# Mutating a minibinder against a chemoreceptor zinc-binding protein

The target is a chemoreceptor zinc-binding domain-containing protein from Hydrogenobacter hydrogenophilus.

Target sequence: MGNMNDKLRNMIEEIIAQHELYLKRLKFAILHRKEFQHKDCGRKGLENACHFGKKLYTEILPTLQDASDEVKRIVMEIEEFHCEFHEVSKTINPLNPLQEQVNSMKTVSLRLYQKLLQLKSLLK

Starting binder: MPDFKNARELFRAFRRAVEATGDKDKVRRFDIKKRLAIEDAGSPDAVDLEENASVFAEAFGISLSKLQ

The predicted pose of the binder on its target:
């Protein structure tokens, strides 16, 4: 049981790193006016899903069937913020970005990050 | 930006800078992020050096001018 919490915590750390890489790559594309290949969150299929989404739907969610209601609720919030992040960020054309779009993306990213840290702390 | 010949040199320089902070958790997080960046690219040879130098400098608070 403790080993399963350790495995889930490690998976959460990986998706935190995956989100950070994706966000920073998009920010780099915005700063340098480079094209960016937007990914989906994976809720509607994995073909164009980011790595966060692939791990969430194929590894993390299946692991939670016996998790506490609190853990399940936080993971569902993480899923919603993650998918909202992709809906907002995909509106951004890095060749002609609008500040409002970038600000919205950063706001949703912060909410997602805070929930990820909350979950990681709960699993200690 | 330093002229890195390949991803190996880039990540080695960053790892030394992160190690110099004395923060073992930061080194662990660096190793995770490096592995994921290489996996994302498909191979070390496919890593975009300019992009990853910028991304890792920001992620770990490291000045590109101070890399060795």
């Amino acid at each position: 049981m403790g080993n399963m919490n350790d495995k889930l915590r490690n998976m959460i750390e990986e998706i935190i790193a995956q989100h950070e890489l994706y966000l920073k790559r998009l920010k780099f594309a915005i700063l340098h006016r480079k094209e960016f290949q937007h990914k989906d969150c994976g809720r509607k299929g994995l073909e164009n899903a980011c790595h966060f989404g692939k791990k969430l739907y194929t590894e993390i969610l299946p692991t939670l069937q016996d998790a506490s209601d609190e853990v399940k609720r936080i993971v569902m919030e993480i899923e919603e913020f993650h998918c909202e992040f992709h809906e907002v960020s995909k509106t951004i054309n890095p060749l002609n970005p609008l500040q409002e779009q970038v600000n919205s993306m950063k706001t949703v990213s912060l909410r997602l990050y805070q929930k990820l840290l909350q979950l990681k702390s709960l699993l200690k | 930006m330093p002229d890195f010949k390949n991803a190996r040199e880039l990540f080695r320089a960053f790892r030394r800078a992160v190690e110099a902070t004395g923060d073992k958790d930061k080194v662990r997080r660096f190793d995770i992020k490096k592995r994921l960046a290489i996996e994302d690219a498909g191979s070390p040879d496919a890593v975009d050096l300019e992009e990853n130098a910028s991304v890792f400098a920001e992620a770990f608070g490291i000045s590109l001018s101070k890399l060795q």

All structures and binding effects here, however plausible, are computed rather than measured.

## Round 1: V47I

The binder's Val47 sits in a loop and makes no regular contact with the target. With V47I the ranking is essentially unchanged, so the starting design remains the current lead. Isoleucine also stays clear of the target, leaving its extra carbon little to contribute.

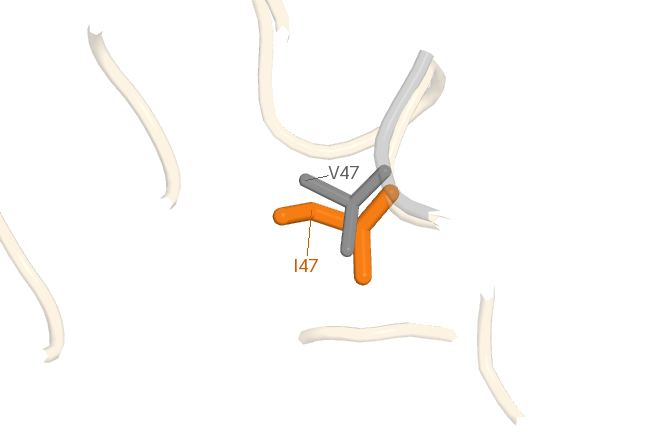
V47I, with no target residue near enough to draw; close-ups show old side chains in gray, new ones in orange and target residues in blue. Dashes in these pictures mark polar contacts in a single prediction; the text counts only contacts that most of the models share.

## Round 2: E58P

Glu58, in the binder's third helix, rests against the target's Lys24 and forms a salt bridge with Lys27. E58P brings a large predicted loss, and the model cannot place the binder reliably. Proline removes the negative charge and probably distorts the helix, since it cannot donate a backbone hydrogen bond.

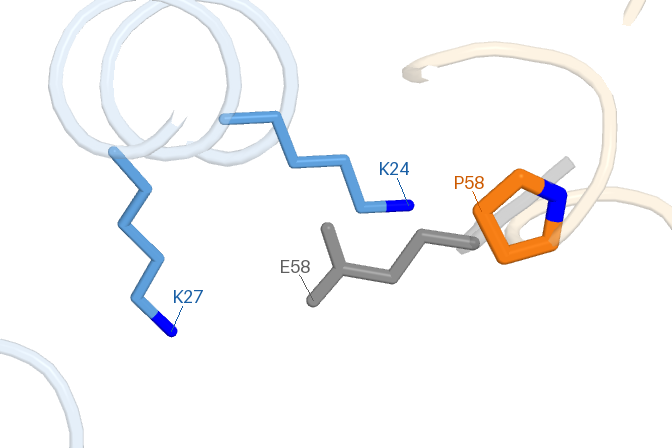
E58P beside the target's Lys24 and Lys27.

## Round 3: L36E and F56P

Leu36, in the binder's second helix, lies against the target's Ala17 and Gln18, while Phe56, in the third, grazes Leu21. The double mutant is far less likely to bind, by the model, and has no dependable pose. Either a helix-breaking proline or a poorly accommodated charge could be responsible.

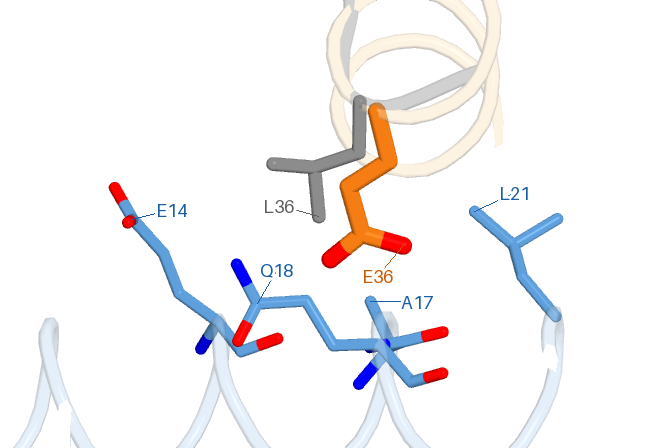
L36E, laid onto the earlier design's pose, near the target's Glu14, Ala17, Gln18 and Leu21.

## Round 4: V55L

The binder's Val55, in the third helix, nestles against the target's Lys24 and Arg25. V55L ranks lower. Leucine keeps those partners, but nearby Glu58 loses its contact with Lys24 and its salt bridge to Lys27. Valine's shape may suit this spot better.

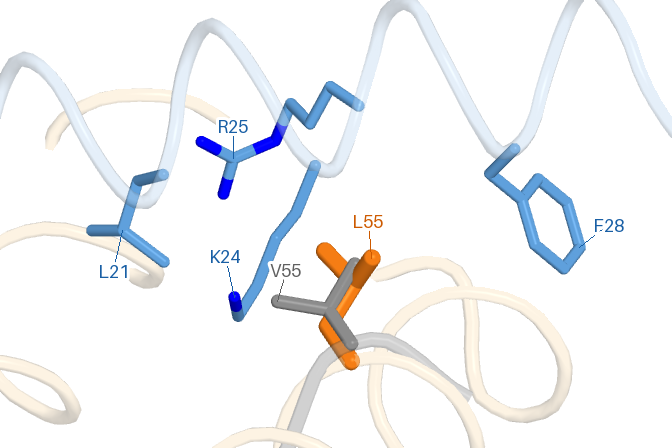
V55L among the target's Leu21, Lys24, Arg25 and Phe28.

## Round 5: M1N and E58D

The binder's Met1 lies in a loop off the interface, and Glu58 touches the target's Lys24 while pairing with Lys27. Together the mutations are predicted to boost binding, and this design becomes the current lead.

Asn1 stays off the target, whereas Asp58 forms salt bridges with both lysines. The binder's Lys33 also shifts from Leu21 toward Ala17 and Glu20. The shorter acid is the likelier cause of the gain, though this round cannot separate the two mutations.

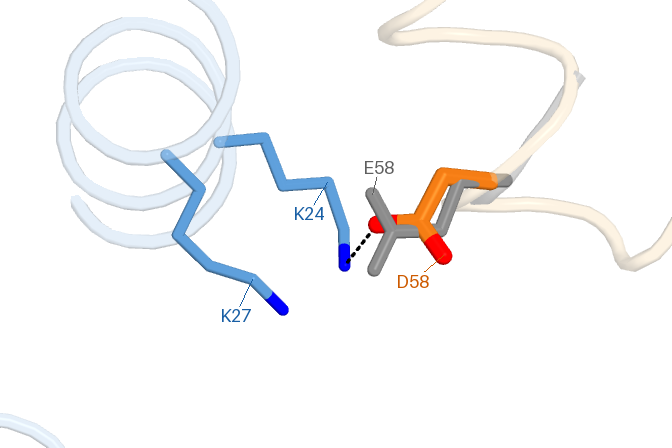
E58D with the target's Lys24 and Lys27.

## Round 6: L36Q

In the current lead, Leu36 contacts the target's Glu14, Ala17 and Gln18. L36Q is predicted to stabilize the complex and is carried forward.

Gln36 hydrogen-bonds to Gln18 and His51 and lies against Leu21 and His51. Along the same helix, the binder's Arg28 trades its salt bridge with Glu13 for a hydrogen bond to Asn10, and Arg29 takes over Glu13. Glutamine probably helps because its amide satisfies polar neighbors that leucine can only touch.

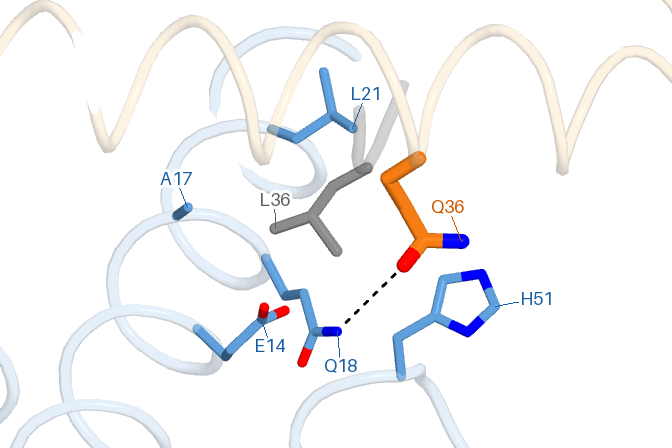
L36Q among the target's Glu14, Ala17, Gln18, Leu21 and His51.

## Round 7: F14M

Phe14 belongs to the binder's first helix and has no lasting contact with the target. F14M ranks much lower, with no trustworthy placement of the binder. Interface contacts do not explain this; the aromatic ring may support the binder's own fold.

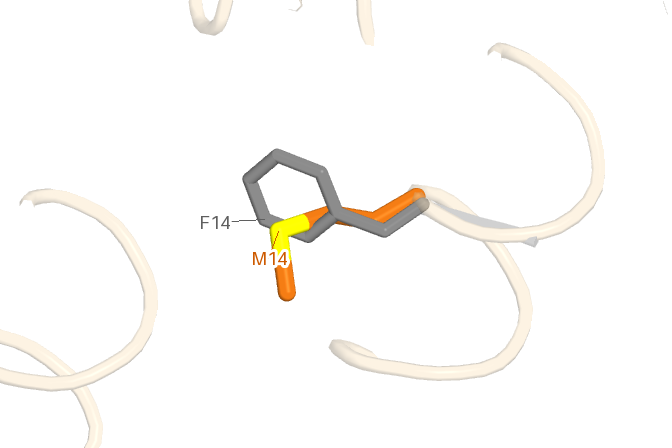
F14M laid onto the earlier design's pose, with no target residue close enough to draw.

## Round 8: S54M

Ser54, in the binder's third helix, sits against the target's Phe28. S54M is predicted to diminish binding sharply. Methionine still meets the ring, and the binder's Arg29 gains a salt bridge to Glu20, but Asp58 loses its bridge to Lys27. The bulkier side chain may nudge the helix out of position.

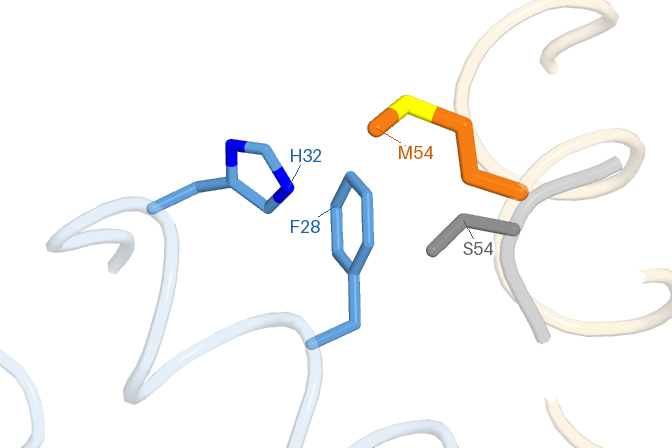
S54M near the target's Phe28 and His32.

## Round 9: D58E

The binder's Asp58 pairs with the target's Lys24 and Lys27. Restoring glutamate produces a large predicted loss. Glu58 still touches Lys24 but bridges only to Lys27, and the binder's Arg29 lets go of Glu13. This isolated reversal supports crediting aspartate in round 5: the charge is the same, so its placement apparently matters.

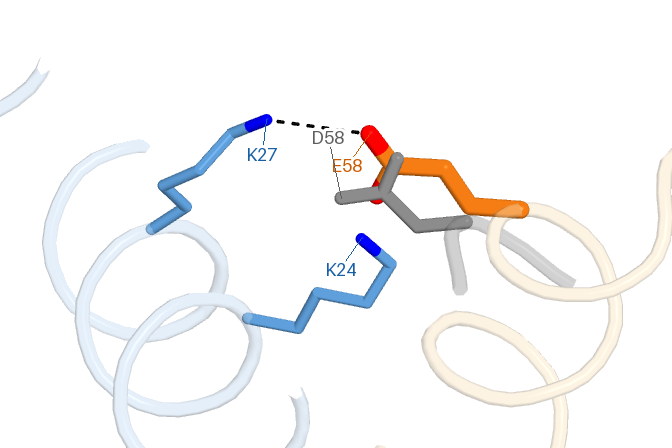
D58E beside the target's Lys24 and Lys27.

## Round 10: I32L and E51S

Ile32, in the binder's second helix, touches the target's Glu14 and Ala17, and Glu51, in the third, leans on Phe28. The pair ranks far lower, and the binder's position becomes uncertain. Serine may be too short to cover Phe28, or leucine may fit poorly; this round cannot tell which.

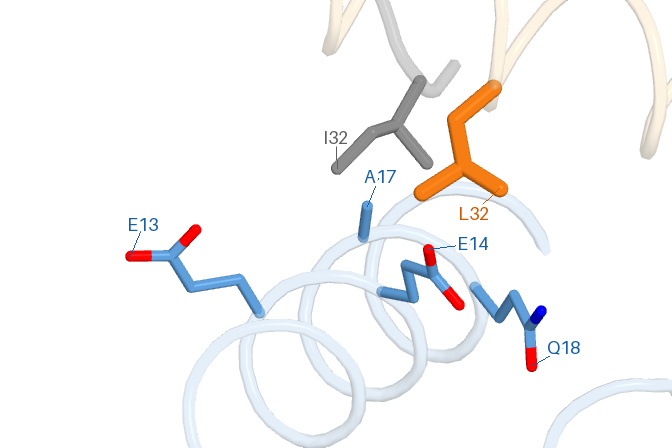
I32L near the target's Glu13, Glu14, Ala17 and Gln18.

## Round 11: A59N

Ala59, in the binder's third helix, only brushes the target's Lys24. By the model, A59N is less likely to bind. Asparagine meets Lys24 more fully and the binder's Val55 gains contact with Phe28, so the contacts do not account for the loss. Asparagine's weak preference for helices could contribute.

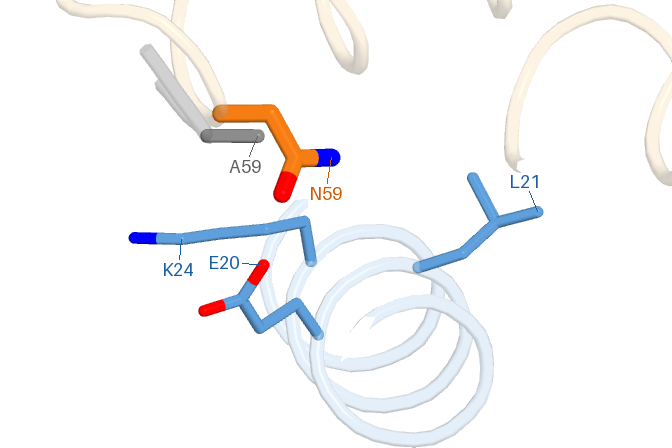
A59N near the target's Glu20, Leu21 and Lys24.

## Round 12: K33M

Lys33, in the binder's second helix, touches the target's Ala17 and forms a salt bridge with Glu20. K33M yields a predicted gain and becomes the current lead.

Met33 spans Ala17, Glu20 and Leu21. Its flexible, nonpolar chain probably suits this largely hydrophobic patch better than a charge that is costly to strip of water. The gain comes even though Arg29 loses its salt bridge with the target's Glu13, and Asp58 its bridge with Lys24.

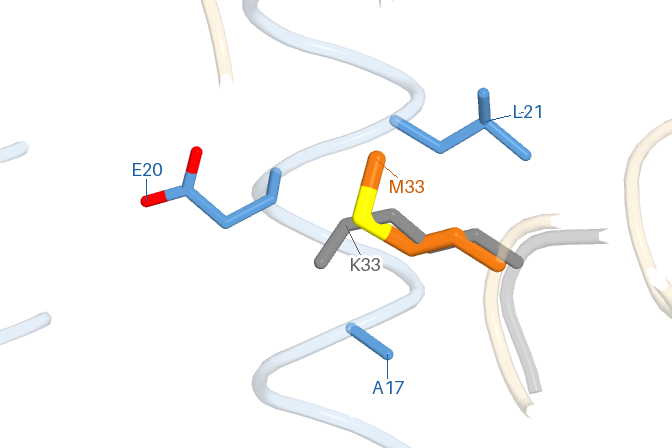
K33M against the target's Ala17, Glu20 and Leu21.

## Round 13: I32R

The binder's Ile32 now lies across the target's Glu13, Glu14 and Ala17. I32R ranks about level with the current lead and is not kept. Arginine retains these contacts, bridges to both glutamates and hydrogen-bonds to Asn10, while the binder's Arg28 trades its Asn10 bond for a Glu13 salt bridge. The cost of desolvating the charges may cancel the benefit.

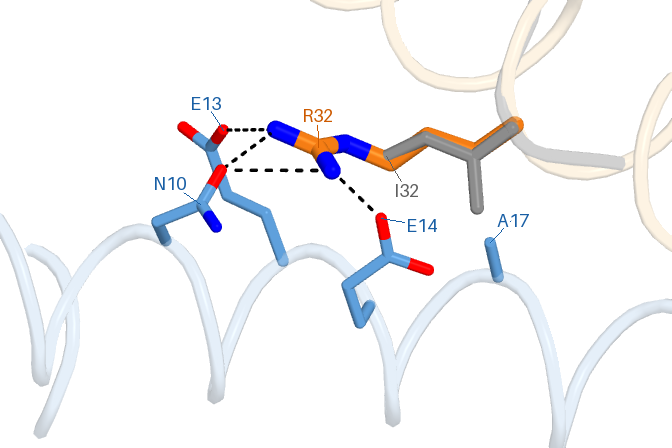
I32R among the target's Asn10, Glu13, Glu14 and Ala17.

## Round 14: M33I and A53L

The binder's Met33 covers the target's Ala17, Glu20 and Leu21, while Ala53, in the third helix, is off the interface. The combination is predicted to destabilize the complex. Ile33 keeps the same partners and Leu53 finds none, so the contacts offer no explanation, and neither mutation can be singled out.

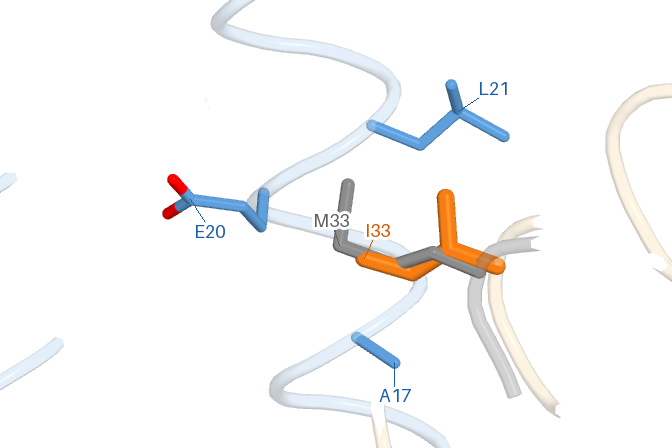
M33I with the target's Ala17, Glu20 and Leu21.

## Round 15: V55D

The binder's Val55 rests against the target's Lys24 and Arg25. V55D gives a predicted loss. Aspartate touches both residues but forms no salt bridge with either. Taken with V55L, this suggests that the site favors a compact nonpolar group against the stems of these long side chains.

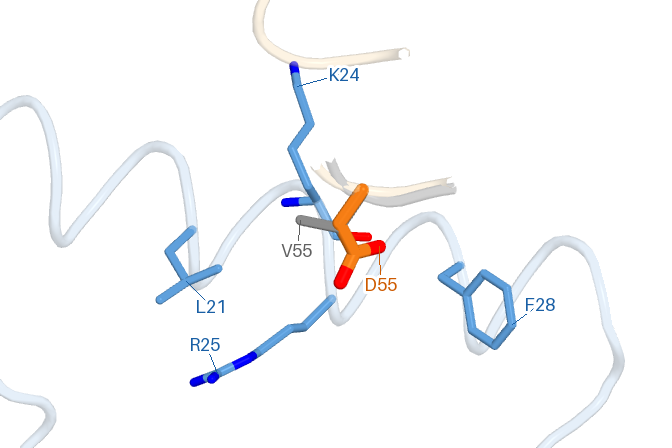
V55D among the target's Leu21, Lys24, Arg25 and Phe28.

## Round 16: I32L

Ile32, which contacts the target's Glu13, Glu14 and Ala17, is now changed to leucine on its own. Predicted binding holds about steady, and the current lead stays. Leucine keeps the same partners, though the binder's Arg35 loses its salt bridge to Glu14. This tolerance points toward E51S as the problem in round 10, although that design still carried Lys33.

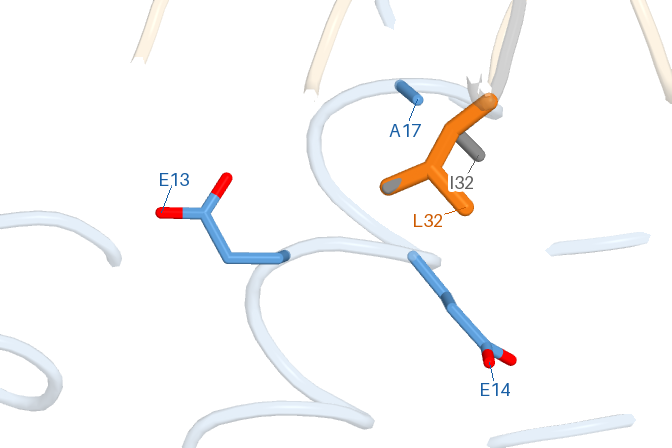
I32L beside the target's Glu13, Glu14 and Ala17.

## Round 17: M33H and D58E

The binder's Met33 lies over the target's Ala17, Glu20 and Leu21, while Asp58 touches Lys24 and pairs with Lys27. The double mutant is predicted to diminish binding greatly. His33 keeps methionine's partners, but Glu58 no longer engages the target. D58E alone caused a large predicted loss in round 9, so it may be enough here, leaving histidine's effect unknown.

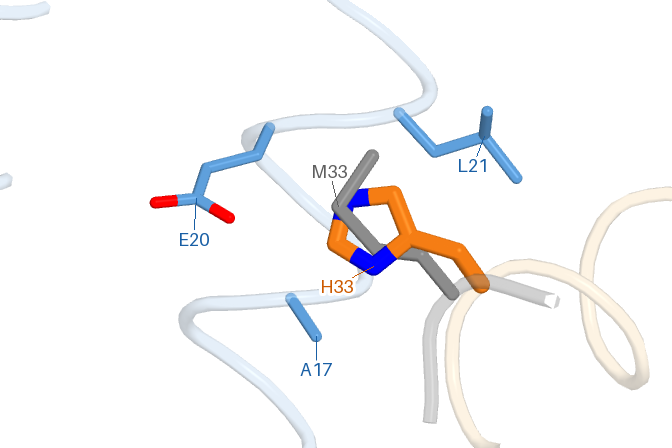
M33H with the target's Ala17, Glu20 and Leu21.

## Round 18: A59E

In the current lead, Ala59 sits against the target's Lys24. A59E leaves the ranking much as it was and is not adopted. Glutamate forms a salt bridge with Lys24 but also approaches the like-charged Glu20, with which the binder's Met33 loses contact. Attraction and repulsion probably offset each other.

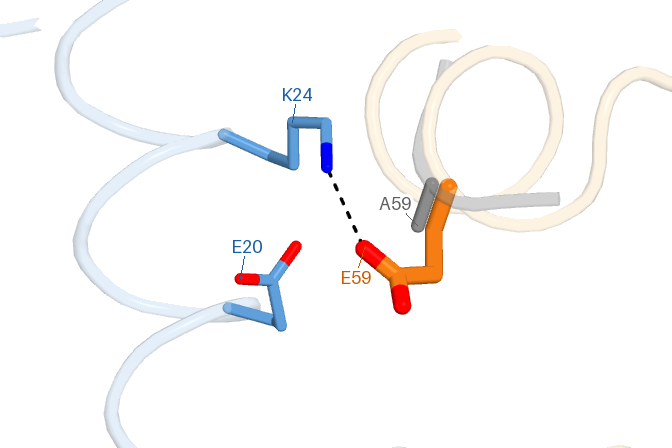
A59E near the target's Glu20 and Lys24.

## The final design

The best design comes from round 12 and carries M1N, K33M, L36Q and E58D. It ranks far higher than the start, with a confidently predicted interface.

Final binder: NPDFKNARELFRAFRRAVEATGDKDKVRRFDIMKRQAIEDAGSPDAVDLEENASVFADAFGISLSKLQ

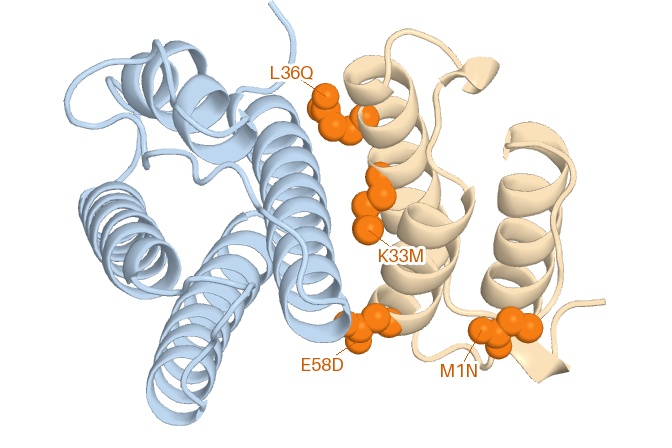
The final complex, with the target pale blue, the binder pale orange and side chains that differ from the start shown as orange spheres.

## What this target wants from a binder

The predictions favor an interface carried by the binder's second and third helices. On the second, they favor methionine at 33 over the target's Ala17 and Leu21, and glutamine at 36 to hydrogen-bond with Gln18 and His51. Position 32 accepts isoleucine, leucine or arginine. Arg28, Arg35 and Asp40 add polar contacts with the target's Asn10, Glu14 and Arg25, respectively, but are never mutated here.

On the third helix, the predictions favor aspartate at 58, near the target's Lys24 and Lys27, and compact valine at 55. The target's Phe28 is best met by a small residue at 54 and probably by keeping Glu51. Position 59 takes alanine or glutamate.

They disfavor proline in the third helix, glutamate at 58, methionine at 54, leucine or aspartate at 55, asparagine at 59, and replacing the binder's Phe14 with methionine. Extra salt bridges alone do not ensure a predicted gain; side-chain length and fit appear to matter at least as much.